# Reading a minibinder's interface with a Nevskia SET domain protein

A tryptophan on a strand of the target, a SET domain-containing protein from Nevskia, offered its broad ring to a 73-residue minibinder. The site also included a largely hydrophobic helical patch and several loops.

Target sequence: MFLIPTYVAASGIHGLGVYTPVAIAAGTVVWELNPAIDWELSPDELEAMPEPFRSRIRAYSYLNVDGVYMLCGDNGKFMNHAATPNCFEDDIRTIAAVDIPANSELTCDYRAFEHAPWVHGLASG

Starting binder: MWTKKGKMTKKEILRAIIFLEYLKGFVKSNYGKVDFSFRRGEEEPPVTEKDVKEMKKWVEKQKKKLRKELKKQ

Backbone model:
Amino acid sequence: MFLIPTYVAASGIHGLGVYTPVAIAAGTVVWELNPAIDWELSPDELEAMPEPFRSRIRAYSYLNVDGVYMLCGDNGKFMNHAATPNCFEDDIRTIAAVDIPANSELTCDYRAFEHAPWVHGLASG
Amino acid sequence: MWTKKGKMTKKEILRAIIFLEYLKGFVKSNYGKVDFSFRRGEEEPPVTEKDVKEMKKWVEKQKKKLRKELKKQ
Repeated sequence: MFLIPTYVAASGIHGLGVYTPVAIAAGTVVWELNPAIDWELSPDELEAMPEPFRSRIRAYSYLNVDGVYMLCGDNGKFMNHAATPNCFEDDIRTIAAVDIPANSELTCDYRAFEHAPWVHGLASG
Repeated sequence: MWTKKGKMTKKEILRAIIFLEYLKGFVKSNYGKVDFSFRRGEEEPPVTEKDVKEMKKWVEKQKKKLRKELKKQ
């Protein structure tokens, strides 16, 4: 769950992205896992879904270290990958790595939390 | 949410029903849209009216099963 105001808009990176309407200081916890609104799906639960549910839920989900699909219940599912992101992951949190100006896109490194093999194809640097 | 192992608790059943209601909203918001927010590198085709109807029917079927299980608690 985002702990700061966010909005979704077209991204220069890919498709839609997550933006903040306010400036964020480095070290701010911007997102934290909230079991009340963030959904956990086993591979079996996902496979039981009919198409296109299954494909779309998988596309918006990440696979954690325990083999569970995590689906953000809020704008978190739209957060894009960048090689030089302005946020980093620390356990169940996303933290601003630098000062982030108002109306900037929030980005992260998917390699920090995505355990599906496709993540190895993402560009570094 | 719901698992293959053992009985679900009452809280787990209720949470699974809440998730199924969330999925109905997810399907509705995707009707007629191409998903261009595609983090896995593939574009998905537009969700059709038929897809929405079939998904809602599947959701209601799962909720019916869960409500029957809830009554046994």

All structures and effects on binding described here were computed rather than measured, and may be mistaken. Each round edited the template, meaning the best design so far.

## Round 1

Phenylalanine 36 to glycine and arginine 40 to methionine left predicted binding about the same. In the binder's long loop, position 36 lost its packing against target Leu16, while position 40 exchanged a salt bridge to target Glu114 and contact with Trp118 for contact with Tyr110. Neither edit was kept.

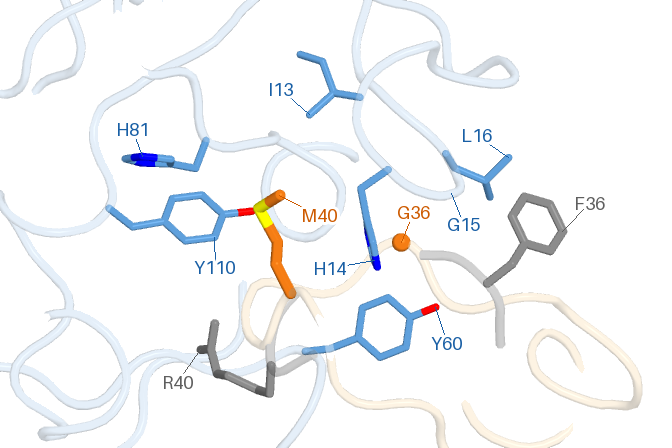
Phenylalanine 36 to glycine and arginine 40 to methionine near target Leu16 and Tyr110, with old side chains gray, new ones orange and target residues blue. Dashes in these pictures mark polar contacts in a single prediction; only those that persist from model to model count as bonds in the text.

## Round 2

Phenylalanine 19 to tyrosine ranked level with the template, which stayed. This first-helix ring still lay against target Trp39 and Leu41, though no longer Met49, suggesting that the patch tolerated a hydroxyl without rewarding it.

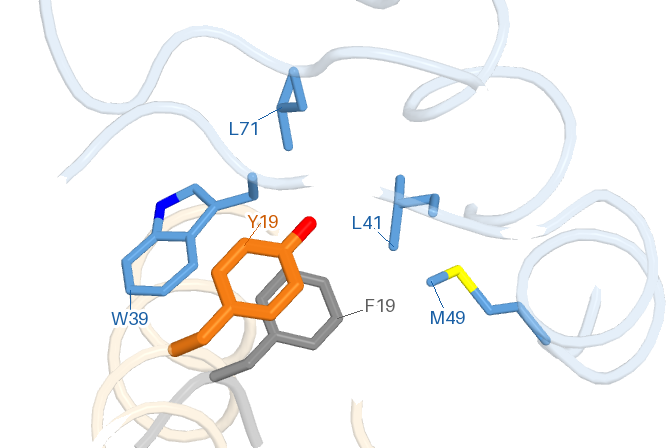
Phenylalanine 19 to tyrosine, with target Trp39, Leu41 and Met49.

## Round 3

Arginine 15 to lysine and lysine 33 to glutamate made no appreciable difference and were dropped. On the first helix, lysine preserved arginine's contact with target Trp39 and its hydrogen bond to the Pro35 backbone, but lost the bond to Asp38. Binder loop position 33 had no lasting contact either way.

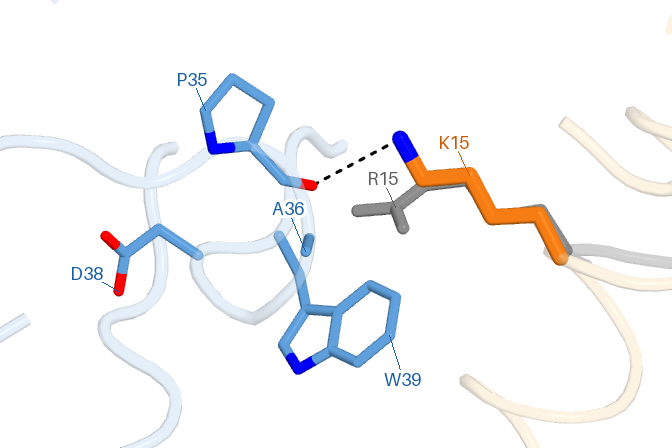
Arginine 15 to lysine, with target Pro35, Asp38 and Trp39.

## Round 4

Arginine 15 to glutamate weakened predicted binding and was discarded. The hydrogen bonds to the target backbone at Pro35 and Asp38 disappeared, as did the packing against Trp39. Arginine and lysine can donate hydrogen bonds to backbone carbonyls, whereas a carboxylate cannot, which probably explained the difference.

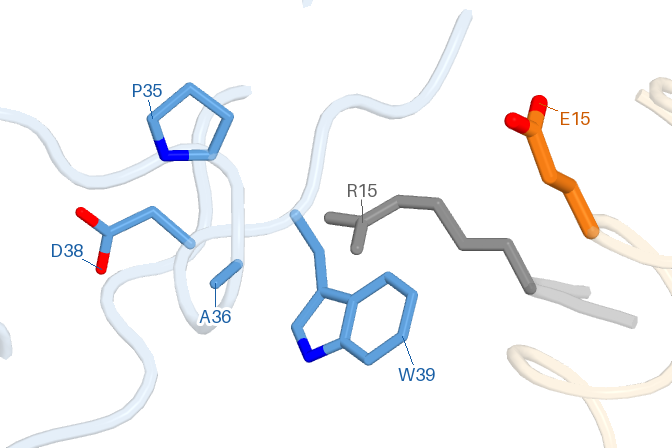
Arginine 15 to glutamate, with target Pro35, Asp38 and Trp39.

## Round 5

With arginine 40 to threonine, the ranking held steady and the template remained. Threonine gave up target Glu114 and Trp118, but binder Arg39 picked up Trp118 and binder Phe38 reached target Tyr110. These loop neighbours may have compensated.

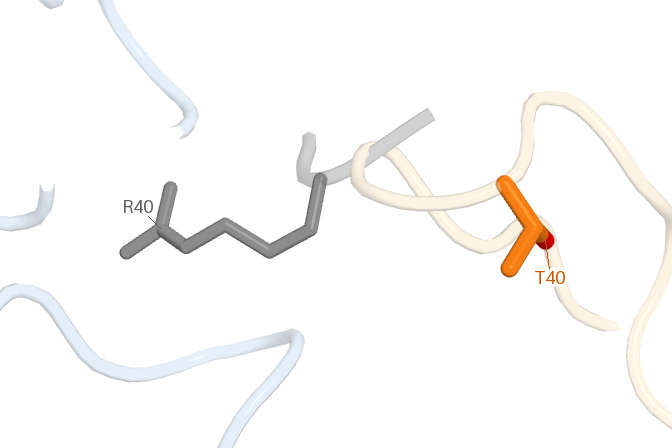
Arginine 40 to threonine, with the old binder overlaid on the new pose and no target residue near enough to draw.

## Round 6

Tryptophan 2 to arginine and arginine 40 to tryptophan produced similar predicted binding and were not retained. Neither new residue engaged the target consistently, and the backbone of binder positions 1 and 2 stopped bonding to target Glu45. The contacts did not explain why these losses cost so little.

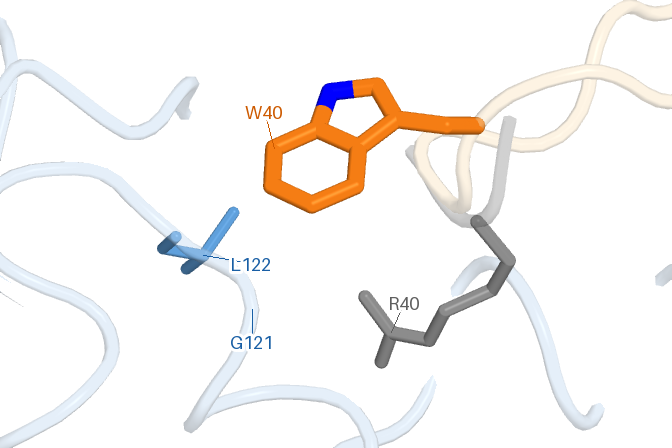
Arginine 40 to tryptophan near target Gly121 and Leu122, with the old binder overlaid on the new pose.

## Round 7

Phenylalanine 38 to serine ranked better and became the template. This loop position lost its backbone hydrogen bond to target His14 but now rested against Tyr60 as well as Ala59. Elsewhere, binder Tyr22 bonded to the target's Cys72 backbone and binder Val27 reached target Pro52, while binder Pro45 and Val47 released target Arg56. A small polar side chain may have let the loop and helix settle more favorably.

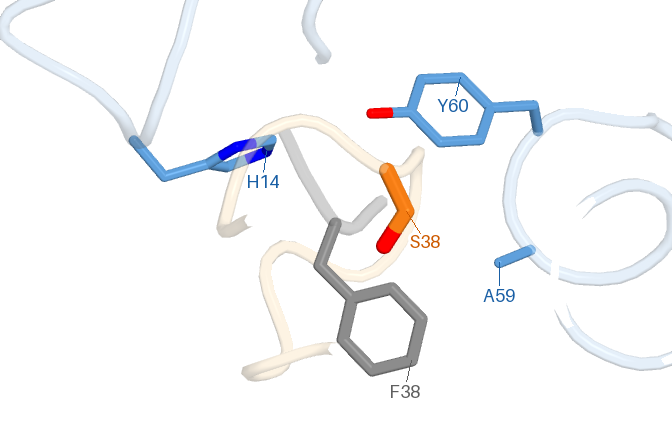
Phenylalanine 38 to serine, with target His14, Ala59 and Tyr60.

## Round 8

Predicted binding was weaker after phenylalanine 26 to histidine, so phenylalanine stayed. From the first helix, it had touched target Arg56, Ile57, Tyr60, Leu71 and Lys77. Histidine added a hydrogen bond to Lys77 but lost Ile57 and Leu71. The polar gain apparently did not repay the lost hydrophobic packing.

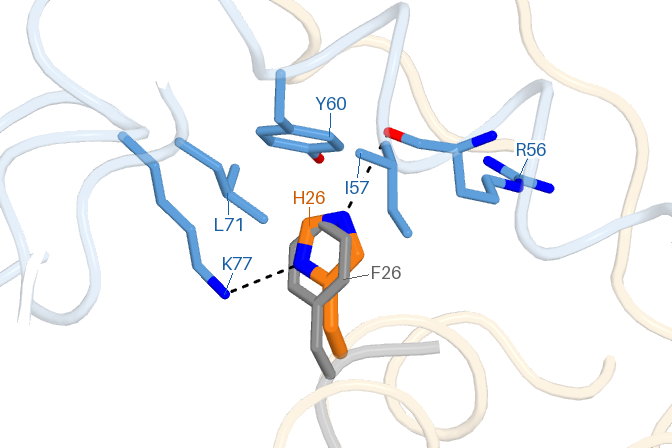
Phenylalanine 26 to histidine, with target Ile57, Tyr60, Leu71 and Lys77.

## Round 9

Tryptophan 2 to glutamate, paired with serine 38 to threonine, ranked worse and was set aside. Near the binder's amino terminus, position 2 lost target Met49, while position 38 kept target Ala59 but lost Tyr60. Either replacing a hydrophobic ring with a charge or adding a branch in the loop could have been responsible.

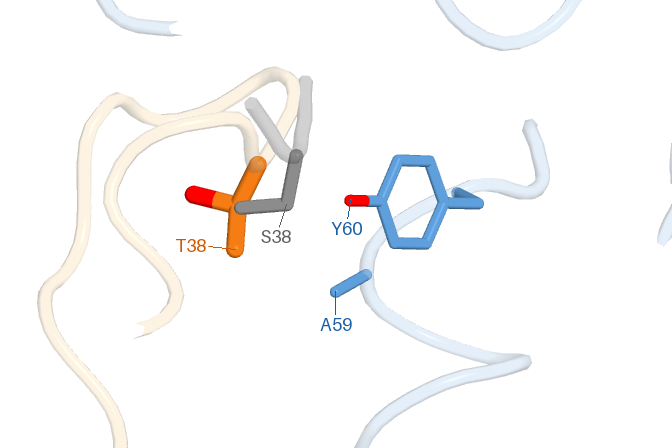
Serine 38 to threonine, with target Ala59 and Tyr60.

## Round 10

Glycine 41 to tyrosine gave weaker predicted binding and was not kept. The new loop ring leaned on target His14, which glycine had only grazed, but binder Leu23 lost target Met49 and binder Val27 lost target Pro52 and Arg56. Glycine's flexibility may have helped the first helix stay seated.

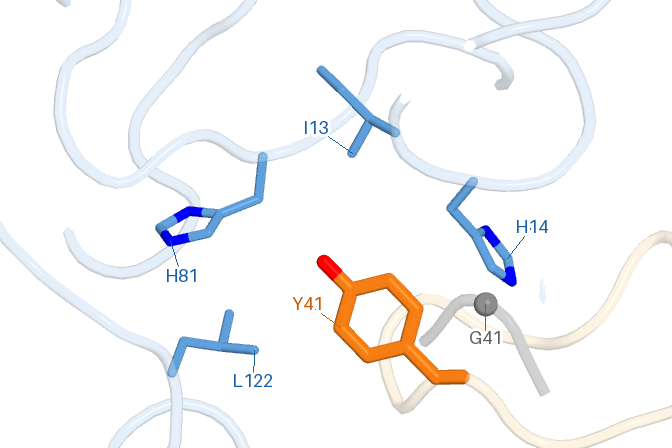
Glycine 41 to tyrosine, with target Ile13, His14 and His81.

## Round 11

Serine 38 to alanine and methionine 55 to arginine together ranked worse, leaving the template in place. Alanine lost target Tyr60, and binder Asp35 lost its bonds to target Arg56 and Tyr60. On the second helix, arginine kept methionine's contact with target Phe53 and added Pro50, Glu51 and Pro52. The missing hydroxyl and the new charge beside a hydrophobic patch were both plausible causes.

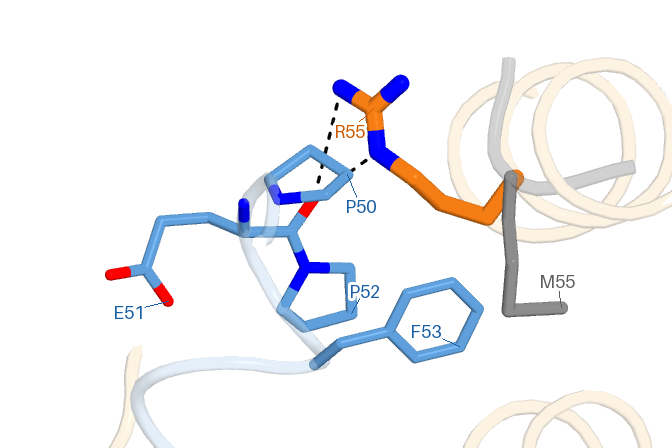
Methionine 55 to arginine, with target Pro50, Glu51, Pro52 and Phe53.

## Round 12

Leucine 23 to methionine and glutamate 44 to leucine left the ranking essentially unchanged and were dropped. On the first helix, methionine met the same target residues as leucine, Met49, Phe53 and Ile57, consistent with their similar greasy character. Binder loop residue Leu44 gained contact with target Arg56 as binder Phe26 and Asn30 lost their packing there, perhaps an even trade.

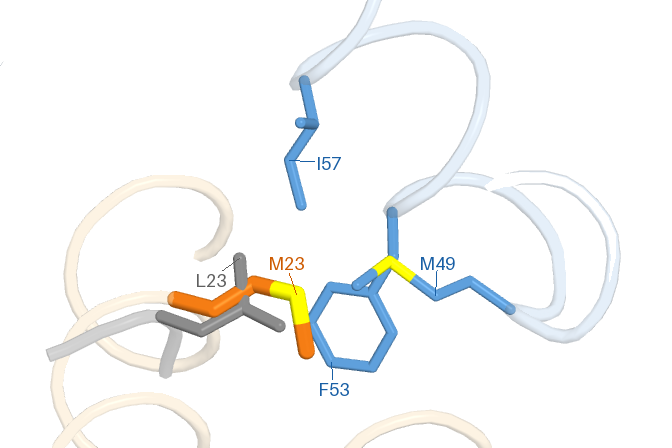
Leucine 23 to methionine, with target Met49, Phe53 and Ile57.

## Round 13

Serine 38 to glutamate made predicted binding weaker, and serine was retained. Glutamate left target Ala59 and Tyr60 to hydrogen-bond with His14 and Tyr110. Binder Arg39 came close to the like-charged target Arg58, and binder Val27 lost target Pro52 and Arg56. The longer, charged side chain seemed to pull the loop into a poorer position.

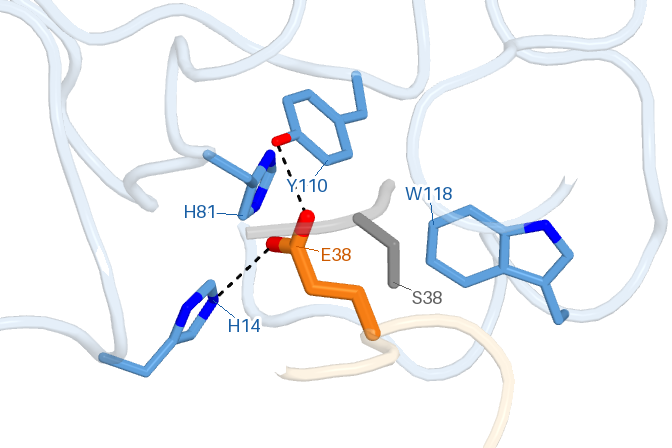
Serine 38 to glutamate near target His14, Tyr110 and Trp118, with the old binder overlaid on the new pose.

## Round 14

Valine 47 to leucine ranked about equally and was not adopted. The larger loop residue reached target Pro52 and Arg56, where valine had only brushed Pro52. Losses along the first helix, including binder Leu23's contact with target Met49, may have cancelled the gain.

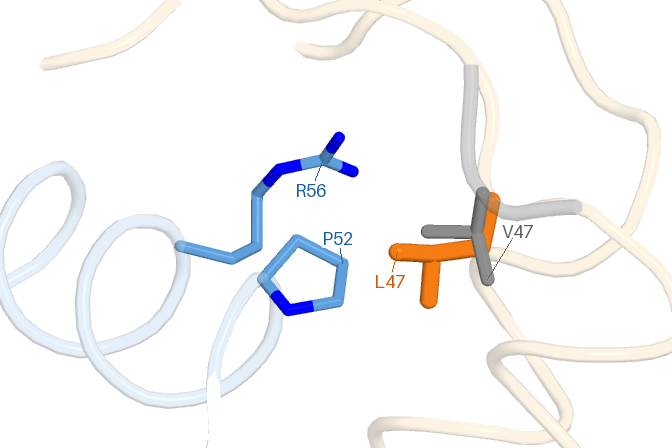
Valine 47 to leucine, with target Pro52 and Arg56.

## Round 15

Lysine 24 to tyrosine made predicted binding far stronger, and this design became the template. Lysine had scarcely reached target Phe53 from the first helix, whereas tyrosine packed against it. Target Arg56 also traded packing with binder Phe26 and Asn30 for contacts with binder Glu44 and Pro45. An aromatic ring plausibly suited the hydrophobic patch better than a charge, although the contacts did not account for so large a gain.

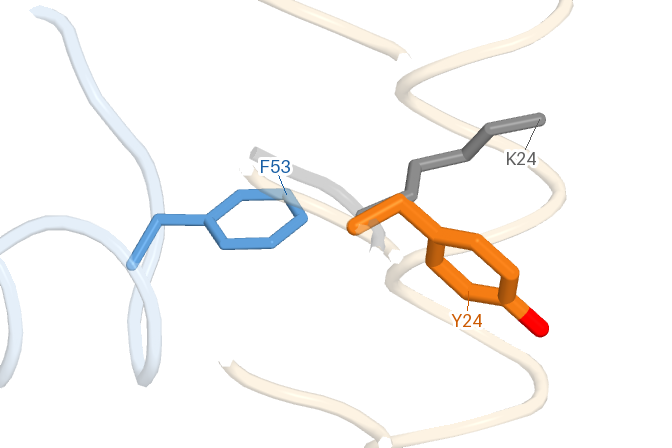
Lysine 24 to tyrosine, with target Phe53.

## Round 16

After phenylalanine 36 to threonine, predicted binding was much the same and the template stood. The loop lost its backbone hydrogen bond to target His14. Binder Tyr24 also lost target Phe53 without evident cost, a reason for caution in crediting that contact for the previous result.

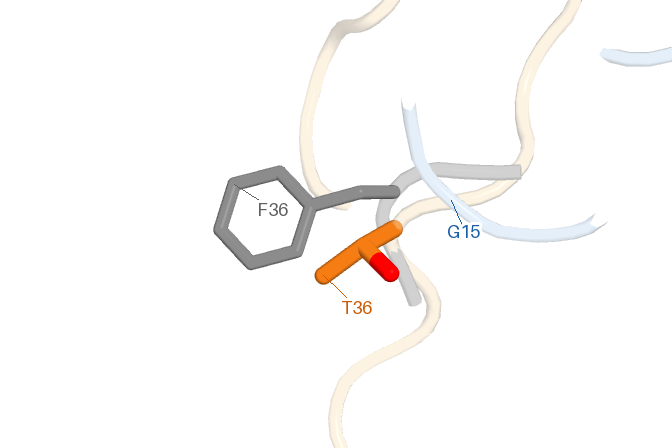
Phenylalanine 36 to threonine, with target Gly15.

## Round 17

Threonine 3 to asparagine and asparagine 30 to phenylalanine ranked better, and both entered the template. Each old residue had made only glancing contact. Now the backbone of binder Asn3 bonded to target Glu45, and binder Phe30, on the first helix, lay against target Arg56 and Tyr60. Binder Trp2 gained target Ala48, while binder Tyr24 lost target Phe53. A better-anchored terminus, the new ring or both may have helped.

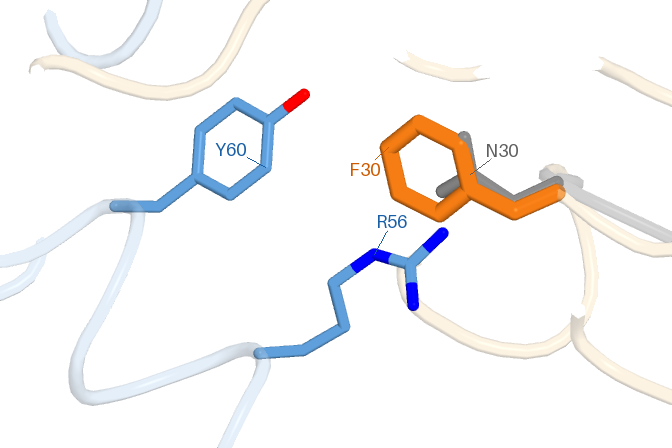
Asparagine 30 to phenylalanine, with target Arg56 and Tyr60.

## Round 18

Phenylalanine 30 to tyrosine brought no clear change in rank, so phenylalanine stayed. The ring still lay against target Arg56, while a hydrogen bond replaced its packing with Tyr60. Binder Ser38 lost its own contacts with target Tyr60, possibly offsetting that bond.

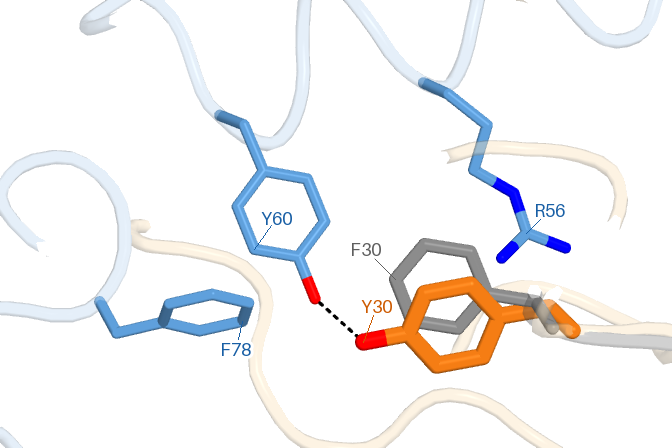
Phenylalanine 30 to tyrosine, with target Arg56, Tyr60 and Phe78.

## The final design

The best design came from round 17 and ranked far better than the start, with a confidently predicted interface. It carried threonine 3 to asparagine, lysine 24 to tyrosine, asparagine 30 to phenylalanine and phenylalanine 38 to serine.

Final binder: MWNKKGKMTKKEILRAIIFLEYLYGFVKSFYGKVDFSSRRGEEEPPVTEKDVKEMKKWVEKQKKKLRKELKKQ

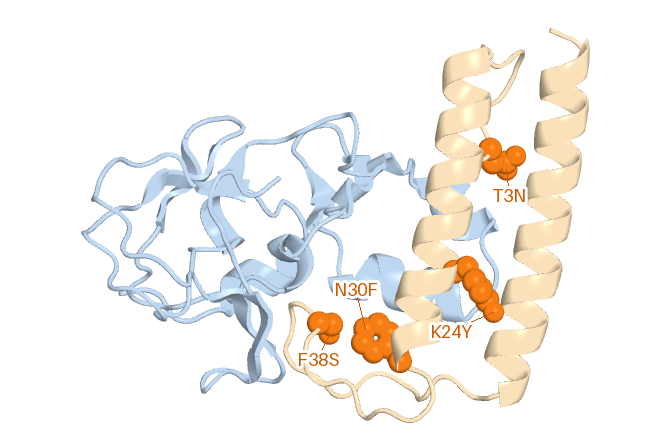
The final complex, with the target pale blue, the binder pale orange and side chains that differ from the start as orange spheres.

## What the target wanted

The predictions favored a hydrophobic first helix, with binder Phe19, Tyr22, Leu23, Phe26 and Val27 covering target Trp39, Met49, Phe53 and Tyr60. Binder Met55 and Trp58 joined in around target Phe53, and binder Trp2 lay by target Met49. Tyrosine at binder position 24 gave the largest gain, although its contact did not persist. Position 15 favored a positively charged hydrogen-bond donor, and position 30 accepted phenylalanine or tyrosine.

In the binder's loop, the predictions favored small, polar Ser38 and flexible Gly41, alongside salt bridges from Asp35 to target Arg56 and from Arg39 to target Glu114. Binder positions 36 and 40 tolerated varied side chains. The binder edits to avoid were glutamate at 15 or 38, histidine at 26 and a bulky ring at 38 or 41, even where they made contacts of their own.